Substitutions in a minibinder against hydrogenase maturation factor HypA

The target is the bacterial hydrogenase maturation factor HypA.

Target sequence: MHEMGIAMQIAEIAAAAIPADMAGKRVERVRLRVGRLSAVVSASLRFCFDVVARDTPLANAVLDIEEIPVTAVCDDCGHQWTADQPHFICPRCNGGAVRILSGRELEVTAIEIEE

Starting binder sequence: NKDLELKMRLIFFMGSPIVEIETILKDRSKGFEFLDKVAQEMLKLLEEKGIEFELISKDYSFEGGYYIVTFSILVKKELYREAVNYVKEVVRSQ

In silico complex, binder last:
């Protein structure tokens, strides 16, 4: 995963989300959901975002990162659990019919602008 | 009213935006009851003007000698500008 490229994409999305009647207003915060399976290092992403946001309405905006845990379900027995490691075997029935429900998120969910 | 300060923050999601409204009271002879009255006048005006909203949160704080009431409303994307303008109108009328 390349944090600089991701930061550039986040900045583009956040800037495009600014309503027309708030053009020229400074964005105070950008909210992200980042899944643990995305392999994104939050500190590196924040640093890269600060660099790419300079001289834009996003300058000095806080990058508010919600880390989403890996959750899974067993298609054999229906058990759902939070996985701490990438070893996907159902802890209830020891089956391998495991489907990932969360943990791959990489999305801008909101921006905050002072009125 | 020079003792009543208004700050608003707009939070844009993929759907309906949230308007976060912070009222700060610098007059120590009044308290949270006054700010609650102002907040209720804001919500009443929005209802009278036909602006649909959902109250999400309301918080009270006392910081630096100031009473603060912060509340957030979910408003349709096409109506948030009107909501903001009516909120400002209520503060100006105080």

All structures and binding outcomes here are computed predictions, not measurements.

1. With asparagine in place of the binder's Val84, the modelled interface improves greatly, and this mutant becomes the running best. Valine, in the second helix, rests against target Glu115, which asparagine only grazes. Elsewhere, binder Met14 gains contact with target Ala17 and Val108 and a backbone hydrogen bond to target Thr109, while binder Arg9 loses its salt bridge to target Glu112 and binder Phe12 leaves target Met22. The benefit may come from the newly engaged Met14 loop; the contacts at position 84 do not explain it.

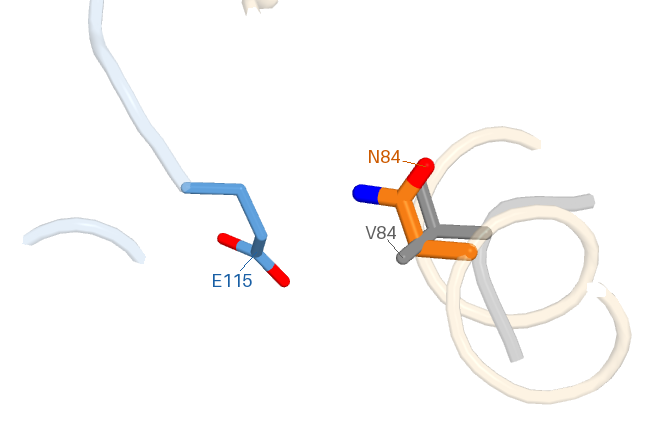
Asparagine (orange) in place of binder Val84 (gray), with target Glu115 (blue). The close-ups each come from a single predicted structure, whose polar contacts are dashed; the text follows the consensus of the predictions, so the two can differ.

2. Tyrosine in place of Lys7 and arginine in place of Ile11, both in the binder's first strand, are predicted to diminish binding. Tyrosine keeps little of the lysine's contact with target Glu114. Arginine adds a salt bridge to target Glu112 but sits close to target Arg31, so repulsion between positive charges may offset the new pairing. Neither substitution is kept.

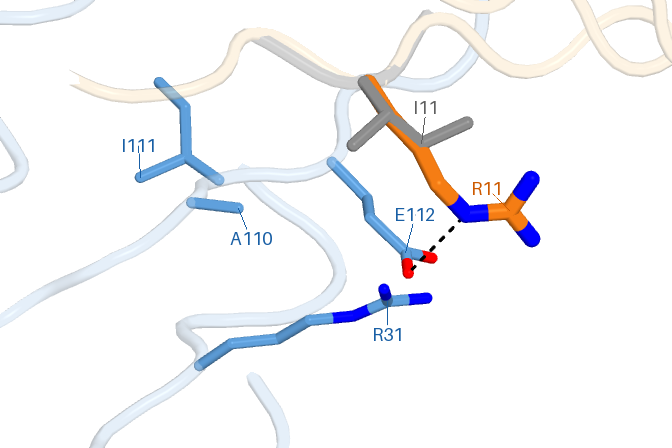
Arginine in place of binder Ile11, with target Arg31, Ala110, Ile111 and Glu112.

3. The modelled interface deteriorates sharply with leucine in place of Arg9 and arginine in place of Leu10. In the running best, these first-strand residues do different jobs: Arg9 forms a salt bridge with target Glu28, while Leu10 lies against target Met22 and shares a backbone hydrogen bond with target Ile113. The mutant cannot be placed reliably on the target, so its contacts are unknown. Neighbouring side chains in a strand point opposite ways, and the exchange plausibly puts a charge on the hydrophobic face.

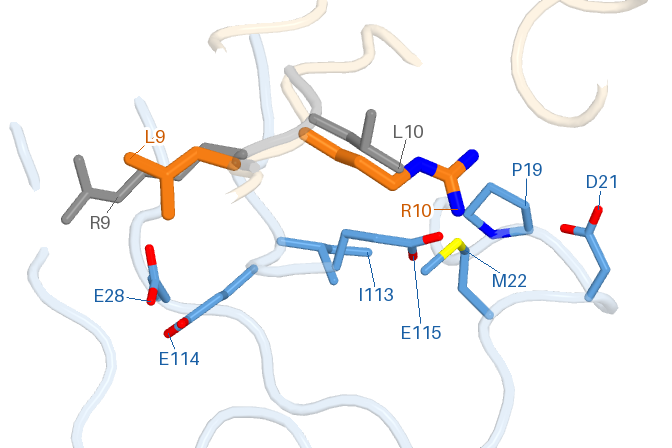
Leucine in place of binder Arg9 and arginine in place of Leu10, overlaid on the earlier design's pose, with target residues including Met22, Glu28 and Ile113.

4. Leucine in place of Ile11, together with serine in place of Arg81 in the second helix, lowers predicted binding. Leucine reaches target Arg31 and Ala110 as well as Glu112. Serine hydrogen-bonds to target Asp21 but cannot reproduce the arginine's salt bridge and packing there, and binder Lys88 stops resting against target Glu115. The lost charge pair may outweigh the leucine's wider contact, although the substitutions are not tested separately.

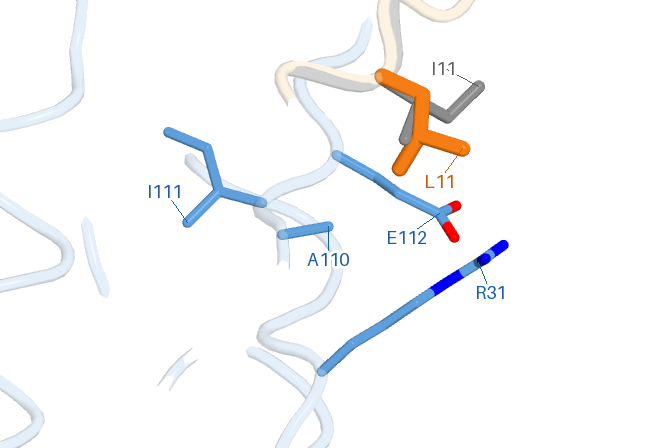
Leucine in place of binder Ile11, with target Arg31, Ala110, Ile111 and Glu112.

5. Isoleucine in place of Met14 and serine in place of Asp27 are predicted to boost binding, and both enter the running best. In the loop after the first strand, isoleucine keeps the contacts with target Val108 and Thr109, including the backbone hydrogen bond, and trades target Ala17, Ala110 and Ile111 for Ile13 in a target helix. Binder position 27, in the second strand, has no lasting target contact in either form. A better hydrophobic fit at position 14 is plausible, but the gain belongs to the pair.

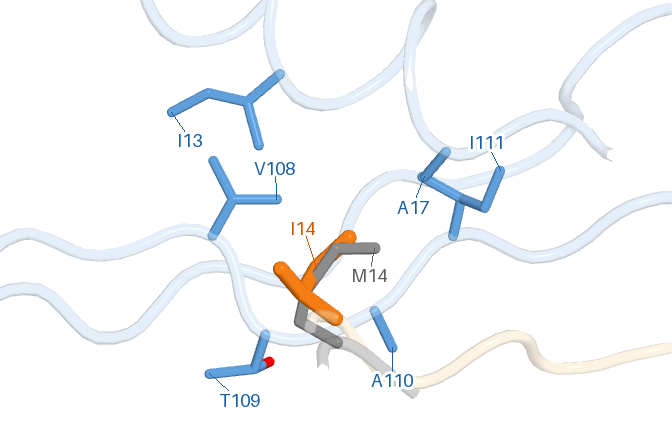
Isoleucine in place of binder Met14, with target residues including Ile13, Ala17, Val108 and Thr109.

6. Histidine in place of Leu10 and leucine in place of Phe13 make the modelled interface much worse. Histidine retains the contact with target Met22 and the backbone bond to target Ile113, and also reaches target Glu115, but it is more polar than leucine. At position 13, a ring seated on target Ala110 gives way to a side chain that only skims it and Thr109. Binder Lys7 and Met8 also lose packing, suggesting a looser fit along the strand.

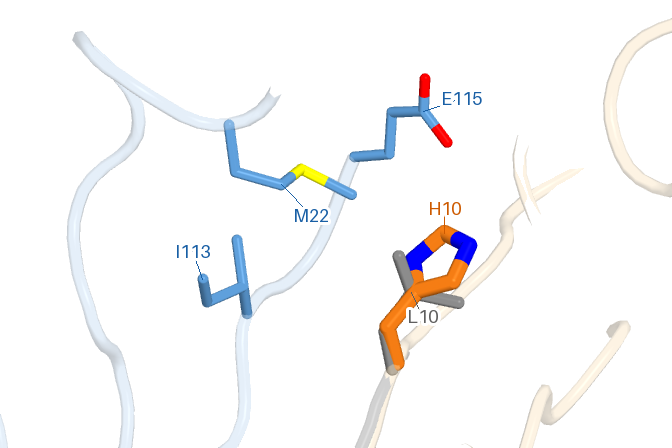
Histidine in place of binder Leu10, with target Met22, Ile113 and Glu115.

7. Predicted binding is about the same with leucine in place of Arg9 and isoleucine in place of Phe12, so the running best stands. Leucine touches target Glu114 instead of Glu112 and gives up the salt bridge to target Glu28, which binder Lys7 takes over, perhaps in compensation. Isoleucine loses target Ile113 but still meets target Pro19 and Ile111 and keeps the backbone bond. Since Leu9 is tolerated here, Arg10 looks the likelier problem in mutant 3.

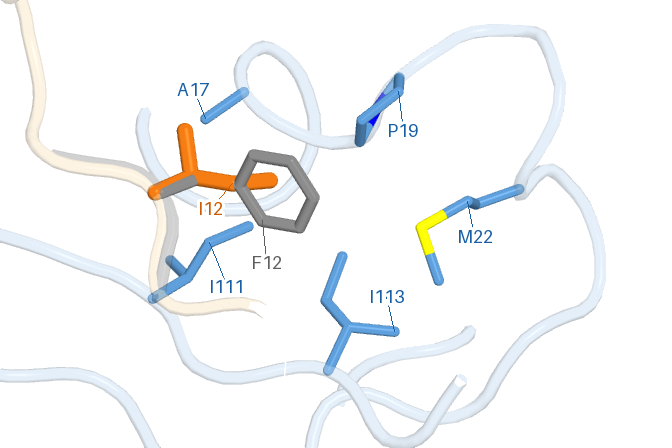
Isoleucine in place of binder Phe12, with target Ala17, Pro19, Met22, Ile111 and Ile113.

8. With tyrosine in place of Met8 in the first strand, the modelled interface deteriorates. Tyrosine preserves the packing and backbone bond with target Glu115 and adds a hydrogen bond to it. However, binder Lys88 loses its salt bridge to that glutamate, and binder Lys7 comes away from target Glu114. The bulky ring may disturb its neighbours more than its new bond is worth.

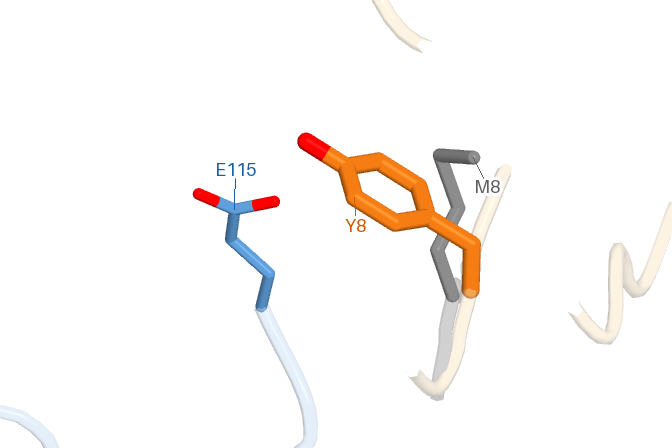
Tyrosine in place of binder Met8, with target Glu115.

9. Aspartate in place of Ser27 and isoleucine in place of Val90 leave the modelled interface essentially unchanged, and neither is carried forward. Neither position, in the second strand and second helix respectively, engages the target consistently before or after. Restoring Asp27 at no evident cost points to Ile14 as the useful part of mutant 5, provided Ile90 is not masking an effect.

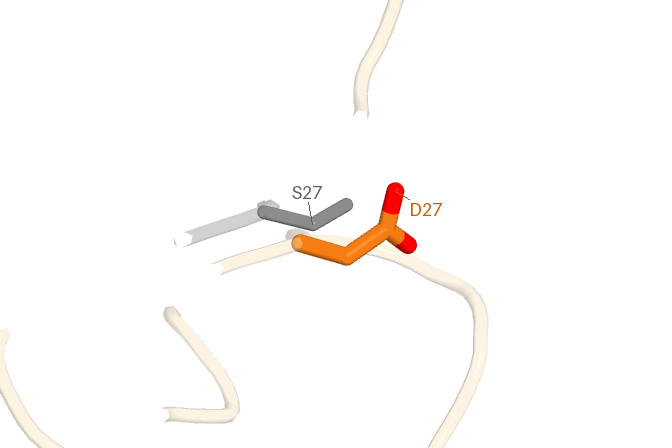
Aspartate in place of binder Ser27, with no target residue near enough to show.

10. Tyrosine in place of Phe53 makes no appreciable difference to predicted binding and is not retained. This binder loop position has no stable contact with the target, with or without the added hydroxyl. Binder Arg81 exchanges its packing against target Asp21 for a salt bridge to target Glu115, with no apparent net benefit.

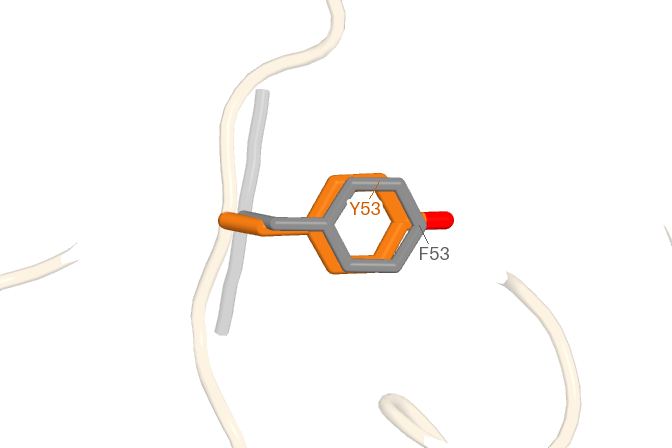
Tyrosine in place of binder Phe53, with no target residue near enough to show.

11. Aspartate in place of Arg9 and phenylalanine in place of Arg81 are predicted to diminish binding. Position 9 goes from pairing with target Glu28 to holding a negative charge near both Glu28 and Glu114. Phenylalanine hardly reaches target Asp21, where arginine supplies a salt bridge and a hydrogen bond to the backbone. Both substitutions remove positive charge facing an acidic surface, and either could account for the decline.

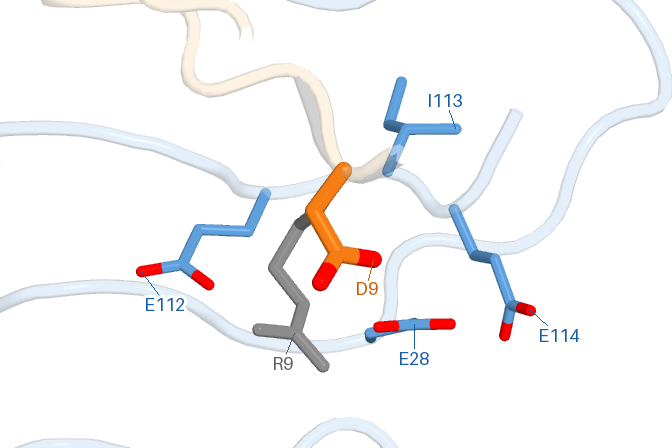
Aspartate in place of binder Arg9, with target Glu28, Glu112, Ile113 and Glu114.

12. The modelled interface holds level with proline in place of Lys2, and the running best stays as it is. Neither residue makes persistent contact with the target from this loop at the binder's amino terminus. Binder Lys7 loses its contact with target Glu114, which suggests that this contact matters little by itself.

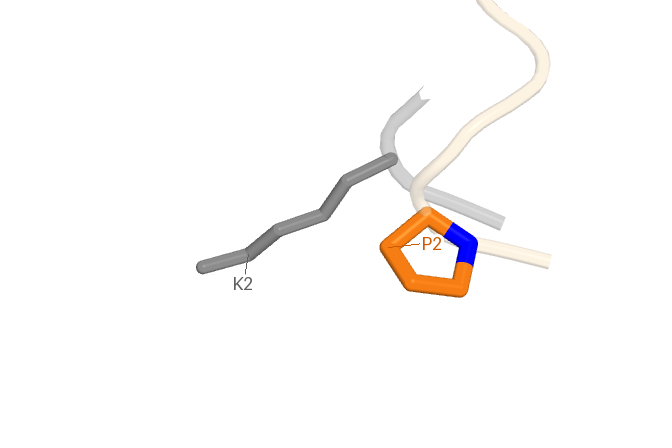
Proline in place of binder Lys2, with no target residue near enough to show.

13. With asparagine in place of Ile11 and histidine in place of Phe13, predicted binding falls steeply. Asparagine still lies against target Glu112 and adds a hydrogen bond to target Arg31, while histidine remains on target Ala110. Elsewhere, binder Arg9 loses its salt bridge to target Glu28, and binder Glu22 comes near the similarly charged target Glu112. Burying polar groups costs them their bonds to water, which may explain why comparable contacts serve less well than those of the hydrophobic originals.

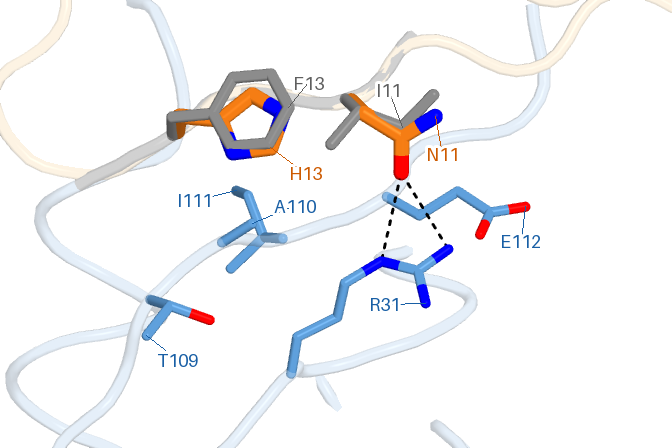
Asparagine in place of binder Ile11 and histidine in place of Phe13, with target residues including Arg31, Ala110 and Glu112.

14. Valine in place of Ile14 and tyrosine in place of Arg81 cause the modelled interface to deteriorate. Valine preserves the isoleucine's contacts with target Ile13, Val108 and Thr109. Tyrosine only brushes target Asp21, forfeiting the salt bridge and hydrogen bond, and binder Tyr80 loses its own hydrogen bond to that aspartate. As in mutants 4 and 11, removing Arg81 accompanies a decline, though always alongside another substitution.

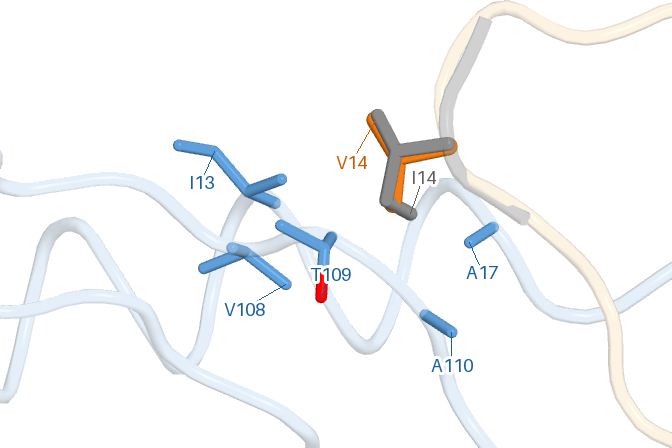
Valine in place of binder Ile14, with target Ile13, Ala17, Val108, Thr109 and Ala110.

15. Histidine in place of Met8 and aspartate in place of Phe12 are predicted to diminish binding greatly. Both keep their backbone hydrogen bonds, but histidine no longer nestles against target Glu115, and aspartate retains target Ile111 while losing Pro19 and Ile113. Binder Arg9 also parts from target Glu112. A short, charged side chain in a hydrophobic patch is a likely cause, and backbone pairing appears unable to make up for it.

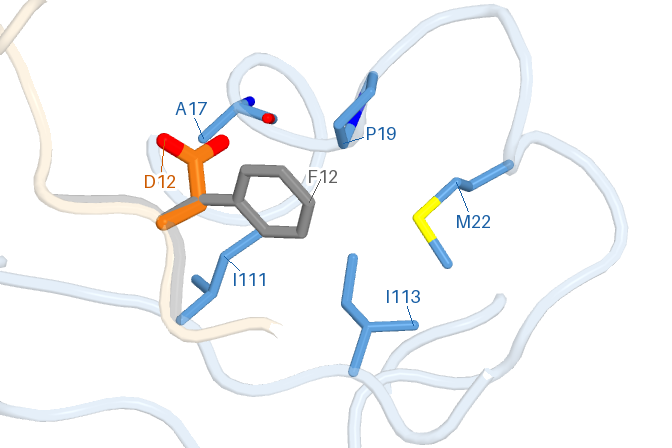
Aspartate in place of binder Phe12, with target Ala17, Pro19, Met22, Ile111 and Ile113.

16. Asparagine in place of Met8 and serine in place of Phe13 weaken the modelled interface. Asparagine holds the backbone bond to target Glu115 without the methionine's packing, and serine makes only glancing contact with target Thr109 and Ala110. Smaller polar side chains seem to cover the target strand too thinly, even though binder Lys7 gains a salt bridge to target Glu114.

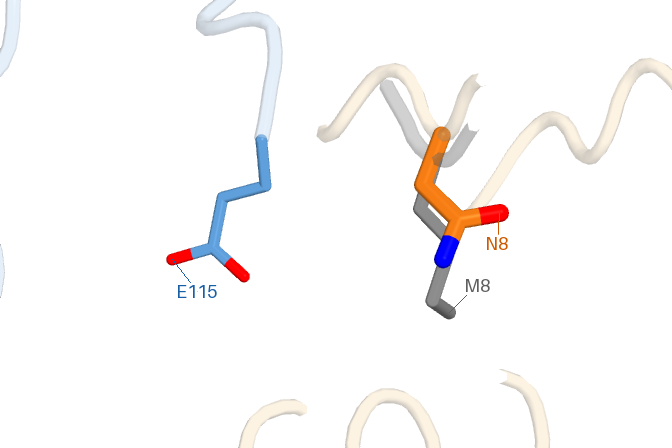
Asparagine in place of binder Met8, with target Glu115.

17. Leucine in place of Phe12 and phenylalanine in place of Tyr80 leave predicted binding much as it is, and neither is adopted. Leucine reproduces the ring's contacts with target Pro19, Ile111 and Ile113, suggesting that position 12 needs hydrophobic bulk more than aromaticity. In the second helix, phenylalanine lacks the hydroxyl that bonds to target Asp21, but stays against target Met22 and gains target Pro19.

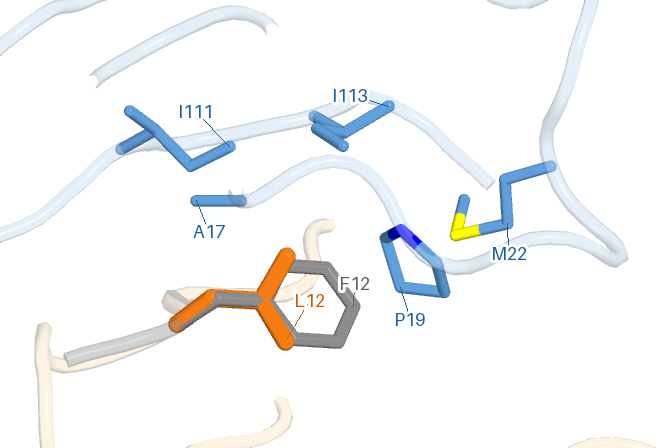
Leucine in place of binder Phe12, with target Ala17, Pro19, Met22, Ile111 and Ile113.

18. With proline in place of Lys2 and valine in place of Asn84, the modelled interface improves, giving a new running best. Proline still has no steady partner on the target, while valine restores close contact with target Glu115. Binder Tyr80 shifts from target Met22 to Pro19, and binder Arg81 trades packing against target Asp21 for a salt bridge to target Glu115. Proline alone is neutral in mutant 12, so valine is the probable source of the gain. It reverses mutant 1, suggesting that the preference at position 84 depends on the rest of the binder.

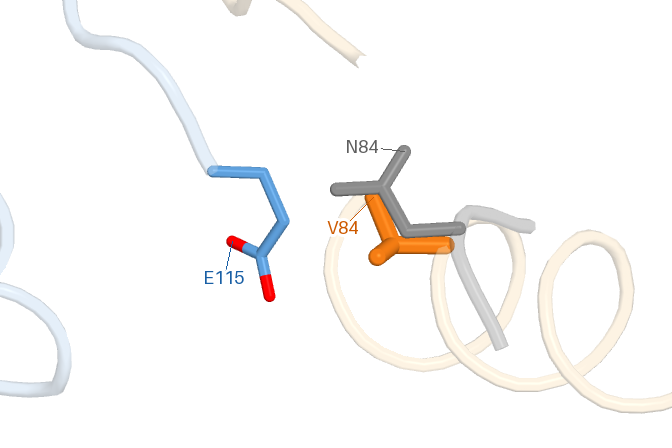
Valine in place of binder Asn84, with target Glu115.

Mutant 18 is the best design overall, with a confidently modelled interface and predicted binding far better than that of the start. It carries proline in place of Lys2, isoleucine in place of Met14 and serine in place of Asp27, with position 84 back to valine.

Final binder sequence: NPDLELKMRLIFFIGSPIVEIETILKSRSKGFEFLDKVAQEMLKLLEEKGIEFELISKDYSFEGGYYIVTFSILVKKELYREAVNYVKEVVRSQ

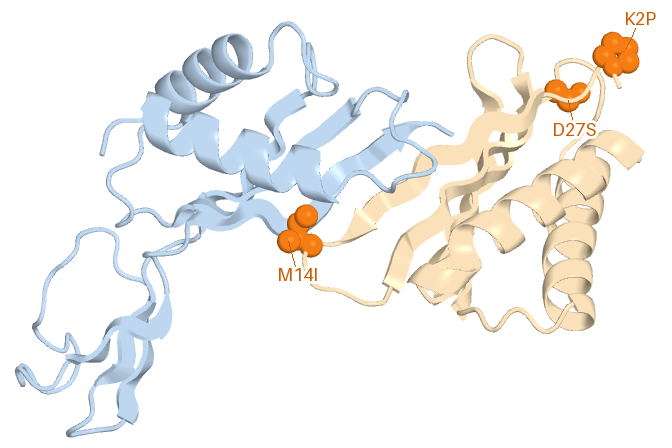
The final complex, with the target in pale blue, the binder in pale orange and the side chains that differ from the start as orange spheres.

The predictions favor a binder whose first strand and following loop run along the target's last strand, with backbone hydrogen bonds from binder positions 8, 10, 12 and 14 to target Glu115, Ile113, Ile111 and Thr109, respectively. Hydrophobic side chains suit these positions: methionine at 8, leucine at 10 against target Met22, phenylalanine at 12 against target Pro19 and Ile111, and isoleucine at 14 against target Ile13 and Val108. Leucine or isoleucine also appears acceptable at 12. On the strand's other face, the favored residues are Ile11 against target Glu112 and Phe13 against target Ala110.

Around this core, the predictions favor positive charges facing the target's acidic residues, especially binder Arg81 at target Asp21 and Glu115, and binder Lys88 at target Glu115. The salt bridge from binder Arg9 to target Glu28 and the hydroxyl of binder Tyr80 seem more dispensable, and valine is preferred at 84 in the final context.

Most of the evidence on what to avoid comes from paired substitutions, so it is tentative for any one residue. The predictions disfavor polar or charged side chains at binder positions 10 to 13, a smaller side chain at 13, an acid at 9 and the loss of Arg81. They also disfavor each replacement tried for Met8, where tyrosine alone is enough to diminish predicted binding.